# Refining a helical minibinder against a fungal NAD(P)-binding domain protein

The target is an NAD(P)-binding domain protein from Sordariomycetes. All structures and binding effects described here come from computation rather than measurement.

Target sequence: MATPVPVASLGRDAKVSEAVRERLLPDYDVVHTCLDLSAAEVELPALFAGDLTIANAAGLGSNVSKPAGERAVPKIVLFGGDIPDDEVSRVTAAIRARTPSIRSIKVSKLDVLKAGGLGPNPDVIAKVYRKKIAKEEA

Starting design: SGLSREEREERIRELENRLEEVKRSRRKFIREFRALYRELRRRLRESGDRRERRYLRMRIRALREHKVAMMKSYKGTMRELRRKIRELRQ

The 90-residue binder lays two helices against the target. On helix 1, F29 packs on target L110, L36 rests against target L113 and K114, and R18 sits near the like charge of target R90. On helix 2, H66 meets target K109 and L110, and L63 meets target L113. Binder Y55, M58 and R59 lie along the target loop containing G116 and L118, with Y55 and R59 making backbone hydrogen bonds.

Substitutions always refer to the binder, and each variant is built on the best design so far.

## 1. S25E and L36N

On helix 1, S25 grazes target D85, while L36 packs on target L113 and K114. It seems from the prediction that this variant binds far less strongly than the starting design.

No reliable pose emerges. Glutamate may repel D85, and asparagine is a poor partner for leucine, so either substitution could be responsible.

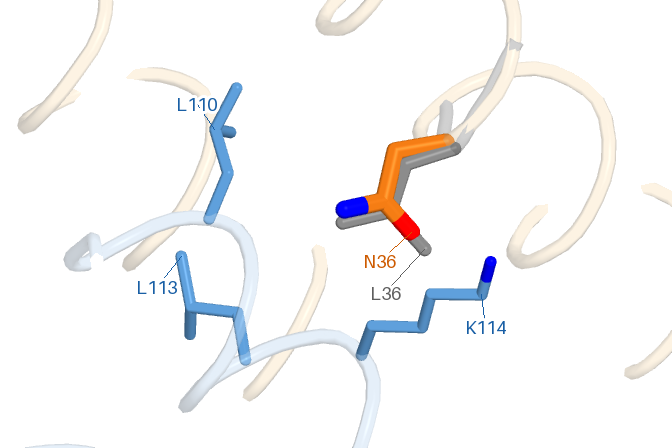
L36N overlaid on the earlier pose near target L110, L113 and K114, with the old side chain gray, the new one orange and target residues blue. Each close-up shows one of several predicted models, with close polar atoms joined by dashes; only those that persist from model to model count as bonds in the text.

## 2. F29H and L36F

F29 covers target L110, and L36 lies against target L113 and K114. This variant is predicted to be a weaker binder than the starting design.

Its placement is uncertain. Polar histidine may cover L110 less well than phenylalanine, though the effect of L36F cannot be separated here.

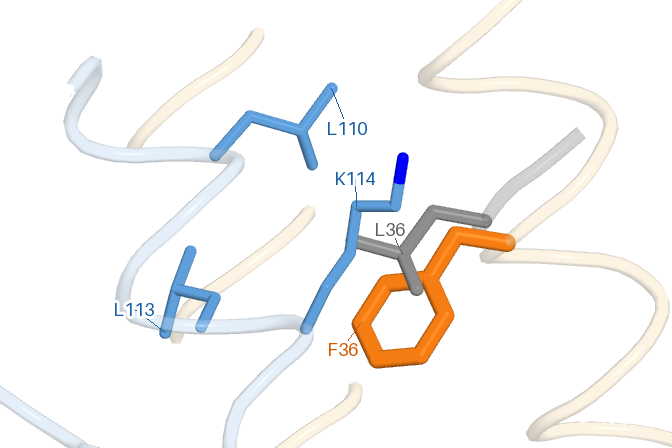
L36F beside target L110, L113 and K114.

## 3. R18L and L63E

R18 lies near target R90, and L63 packs on target L113. When both substitutions are introduced, predicted binding declines sharply.

The binder has no convincing pose. Putting a charge against L113 could cost more than any relief of repulsion from R90, and R18 may itself be useful.

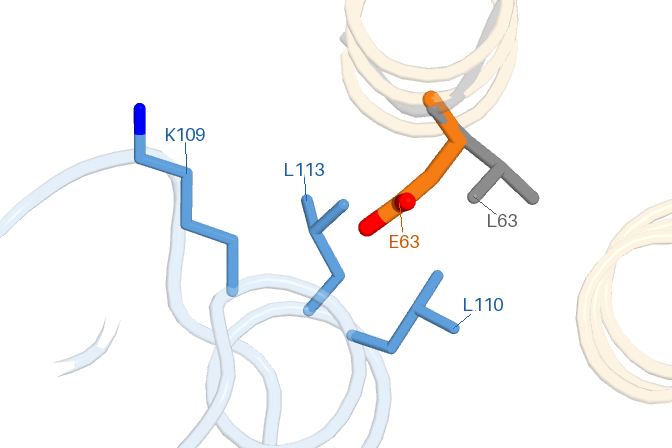
L63E overlaid on the earlier pose near target K109, L110 and L113.

## 4. E32R and R59E

E32 only brushes target L110, whereas R59 hydrogen-bonds to the backbone of target L113 and packs on G116. With these charge reversals, the modelled binder appears to bind much less tightly.

The pose is unresolved. Glutamate cannot donate a hydrogen bond to a backbone carbonyl, and arginine at 32 might be repelled by nearby target lysines.

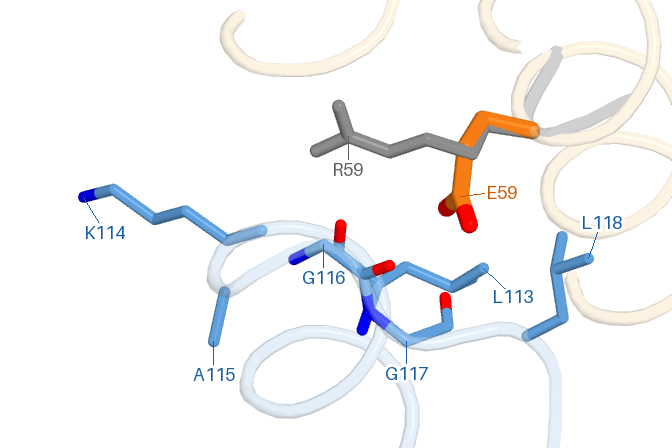
R59E overlaid on the earlier pose along target L113 to L118.

## 5. L36F and A62I

L36 contacts target L113 and K114, while A62 hardly reaches target L113 and L118. This pair is expected to leave affinity about the same.

F36 keeps the leucine's partners, I62 packs on L113 and L118, and binder S25 settles against target D85. The larger side chains seem to fit without a net benefit. Since L36F is tolerated here, F29H becomes the likelier culprit in variant 2. The starting design remains the base.

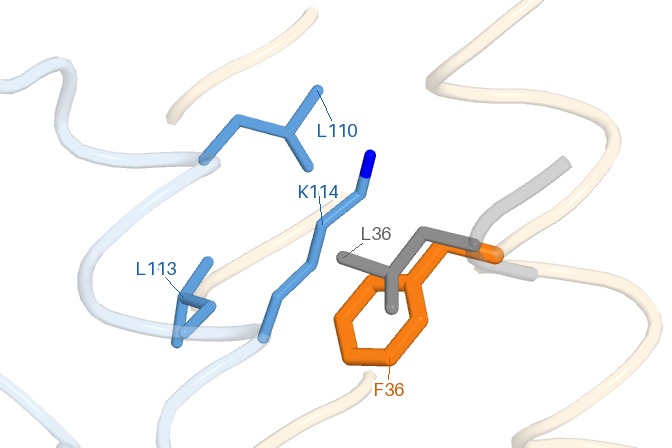
L36F with target L110, L113 and K114.

## 6. R59K and H66Y

R59 bonds to the backbone of target L113, and H66 packs on target K109 and L110. In this variant, the computed association is far weaker than in the starting design.

No dependable pose is found. Lysine keeps the charge but lacks arginine's reach and broad hydrogen-bonding group, while tyrosine may be too bulky at 66.

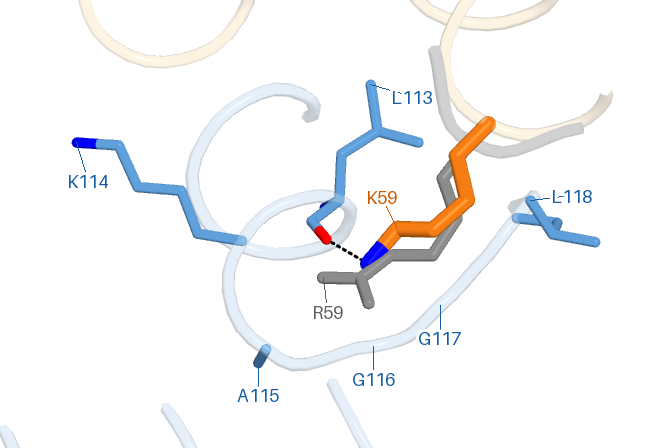
R59K beside target L113 to L118.

## 7. E32R and R59K

E32 sits at the edge of target L110, and R59 contacts target L113 and G116. It seems that this variant binds less strongly in the model than the starting design.

Again the placement is uncertain. Both lysine variants lose ground, suggesting that positive charge alone is insufficient at 59, although neither isolates R59K.

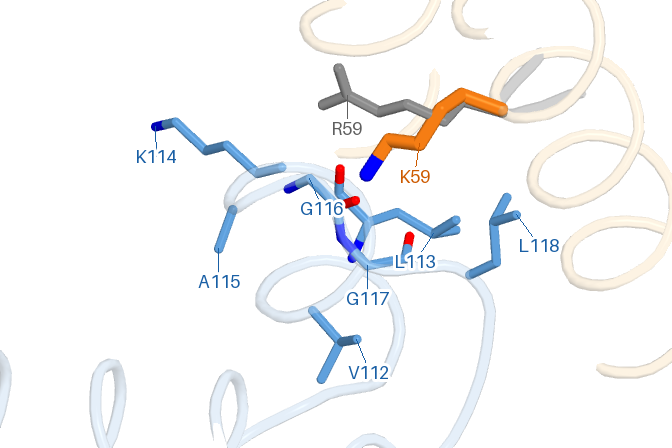
R59K overlaid on the earlier pose along target V112 to L118.

## 8. S25F and F33W

S25 and F33 make only glancing contact with target D85 and L110, respectively. This variant is a stronger predicted binder than the starting design.

F25 packs on target D85 and D86, while W33 still only skims L110. The ring at 25 plausibly fills space that serine leaves empty, but W33 may also contribute. Both substitutions carry forward.

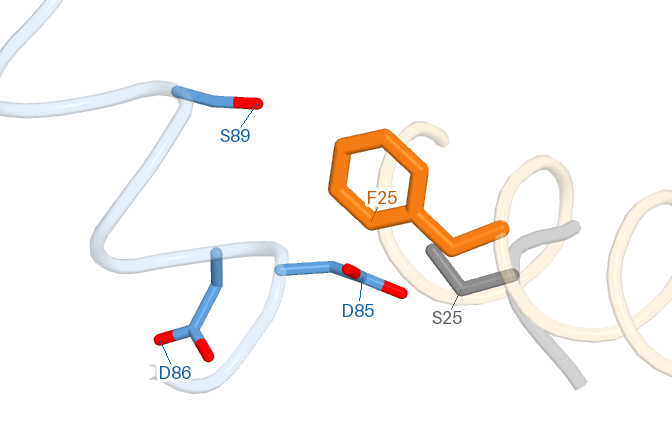
S25F beside target D85, D86 and S89.

## 9. E21N and A69E

E21 on helix 1 hydrogen-bonds to target S89, and A69 on helix 2 has no consistent target partner. When this pair enters the best design so far, predicted binding improves.

N21 makes no lasting contact, but E69 forms a salt bridge with target K109. Binder R18 and V22 also gain packing on target R90 and D86, respectively. The new charge pair may help, as may removing an acid near target D85 and D86. Both substitutions are kept.

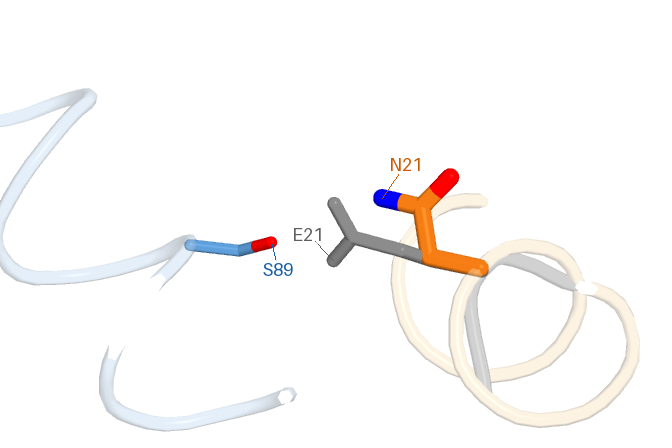
E21N beside target S89.

## 10. R18Q and L36S

R18 now forms a salt bridge with target D86 and packs on R90 despite their like charges. L36 still meets target L113 and K114. With these substitutions, the binder appears in the prediction to hold much less tightly.

No clear pose results. Glutamine cannot keep the salt bridge and serine offers little nonpolar surface, so both ends of the interface probably suffer.

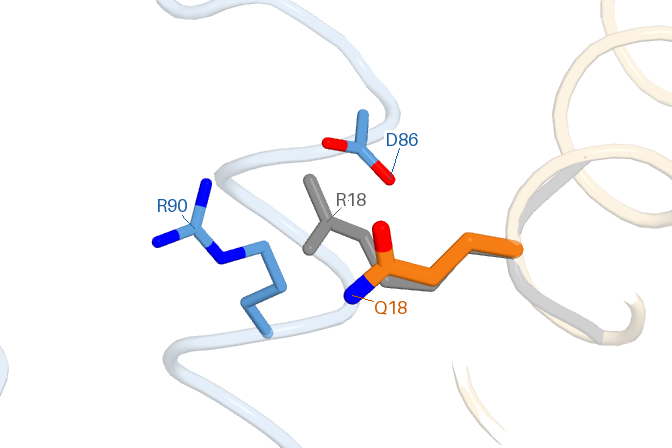
R18Q overlaid on the earlier pose near target D86 and R90.

## 11. R18M and F25Y

R18 pairs with target D86, and F25 now rests on target D85 and S89. These substitutions are expected to lower affinity greatly.

The complex is poorly defined. Methionine is long but uncharged, which would forfeit the salt bridge, and tyrosine's hydroxyl may not fit at 25.

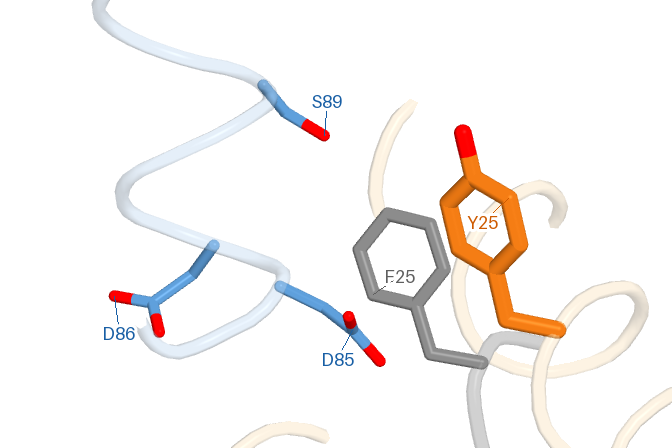
F25Y beside target D85, D86 and S89.

## 12. E32S and L63M

E32 lightly touches target L110, and L63 packs on target L113. In this variant, the modelled interaction is much weaker than in the best design so far.

There is no trustworthy pose, and the earlier contacts do not explain so large a loss from such mild changes.

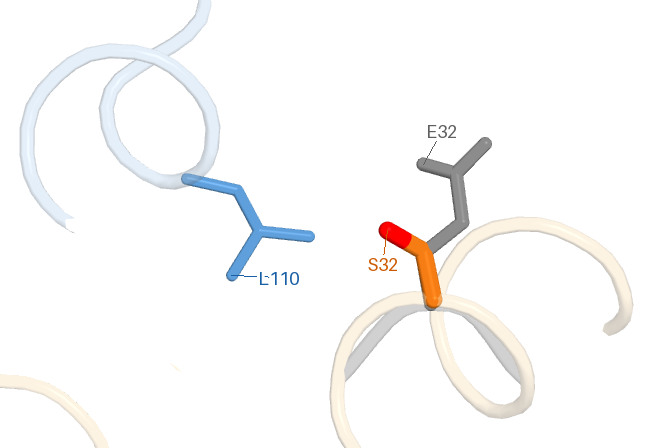
E32S overlaid on the earlier pose near target L110.

## 13. L36F and H66I

L36 lies on target L113 and K114, and H66 now packs only on target K109. It seems from the prediction that this variant binds more strongly than the best design so far.

F36 retains both partners, while I66 touches K109 and L113. Binder R59 and A62 also gain packing on L113. In exchange, binder Y55, M58 and R59 lose packing on target L118, and E69 approaches the like charge of target D82.

Closer nonpolar packing around L113 probably outweighs these costs. Variant 5 points toward H66I as the more helpful change, but L36F is never tested alone. Both carry forward.

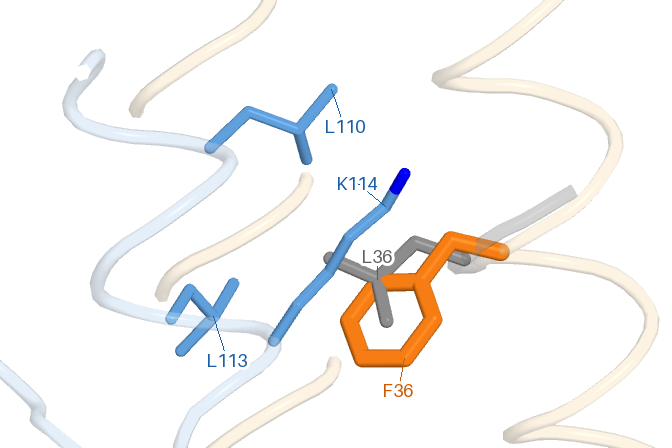
L36F next to target L110, L113 and K114.

## 14. R18E and R59Y

R18 pairs with target D86, and R59 now hydrogen-bonds to the backbone of both target L113 and K114. This variant is predicted to be a far weaker binder than the best design so far.

E18 packs on target R90 but loses the salt bridge. Y59 packs on target L113, G116 and L118 and bonds to the G116 backbone, while binder Y55 loses its bond there. The added packing apparently cannot replace the lost polar interactions.

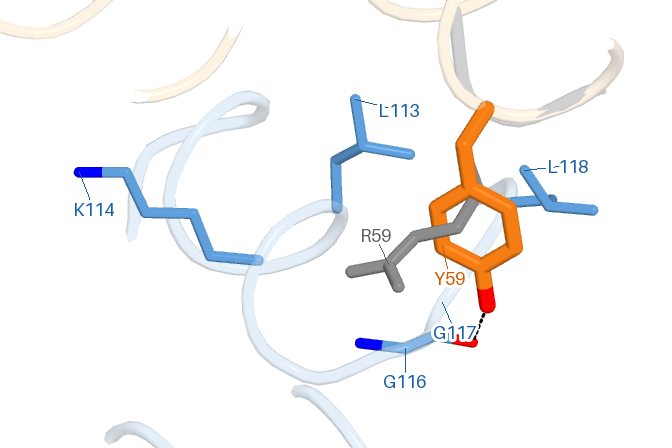
R59Y beside target L113, K114, G116, G117 and L118.

## 15. F36Y and I66Q

F36 packs on target L113 and K114, and I66 on target K109 and L113. When these substitutions are introduced, computed binding drops steeply.

The pose becomes unreliable. Both add polar groups beside L113, where burial without a hydrogen-bond partner would be costly.

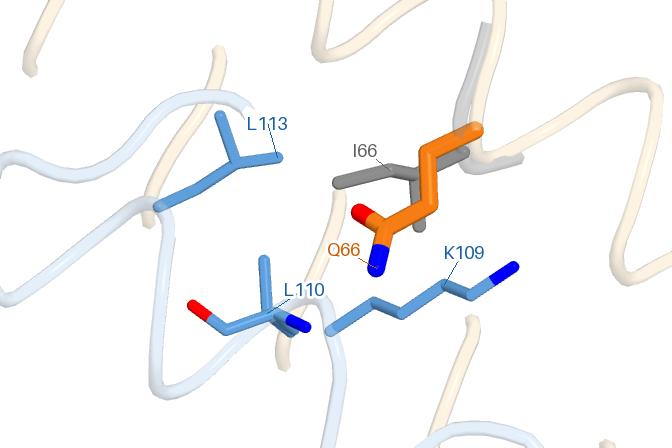
I66Q beside target K109, L110 and L113.

## 16. R18Q and I66V

R18 engages target D86 and R90, while I66 contacts target K109 and L113. With this pair, the modelled binder appears to bind far less tightly.

Q18 has no persistent target contact. V66 keeps its partners, but binder R59 and A62 stop packing on L113. The missing salt bridge and looser packing may both matter.

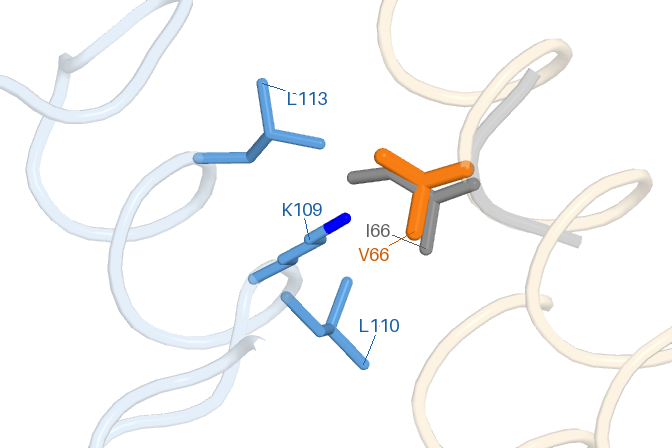
I66V beside target K109, L110 and L113.

## The best design

Variant 13 is the best overall, combining E21N, S25F, F33W, L36F, H66I and A69E. It is predicted to bind far better than the starting design, with a confidently modelled interface.

Final design: SGLSREEREERIRELENRLENVKRFRRKFIREWRAFYRELRRRLRESGDRRERRYLRMRIRALREIKVEMMKSYKGTMRELRRKIRELRQ

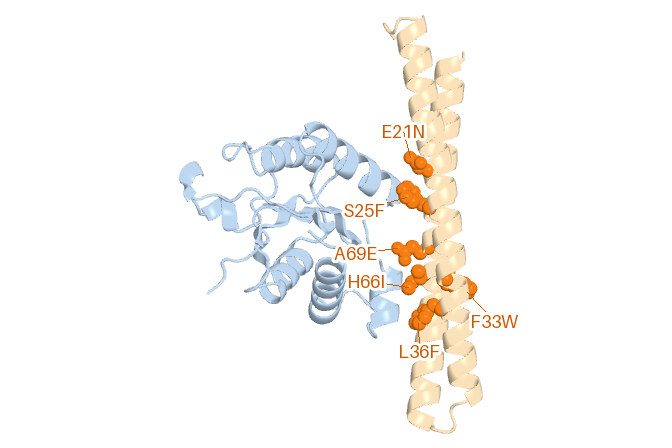
The final complex, with the target pale blue, the binder pale orange and side chains that differ from the start as orange spheres.

## What this target wants

The predictions favor nonpolar cover over target L110 and L113, supplied by binder F29, F36, A62, L63 and I66. At the loop beside this patch, they favor arginine at 59, bonding to the target backbone alongside Y55.

Around target D85 and D86, the preferred design uses R18 for a salt bridge, V22, F25 and T77 for packing, and Y74 for a hydrogen bond. Glutamate at 69 complements target K109.

Because substitutions come in pairs, individual preferences remain inferences. The predictions argue against replacing R18 or R59, putting polar side chains at 29, 36, 63 or 66, or assuming that a conservative swap is harmless.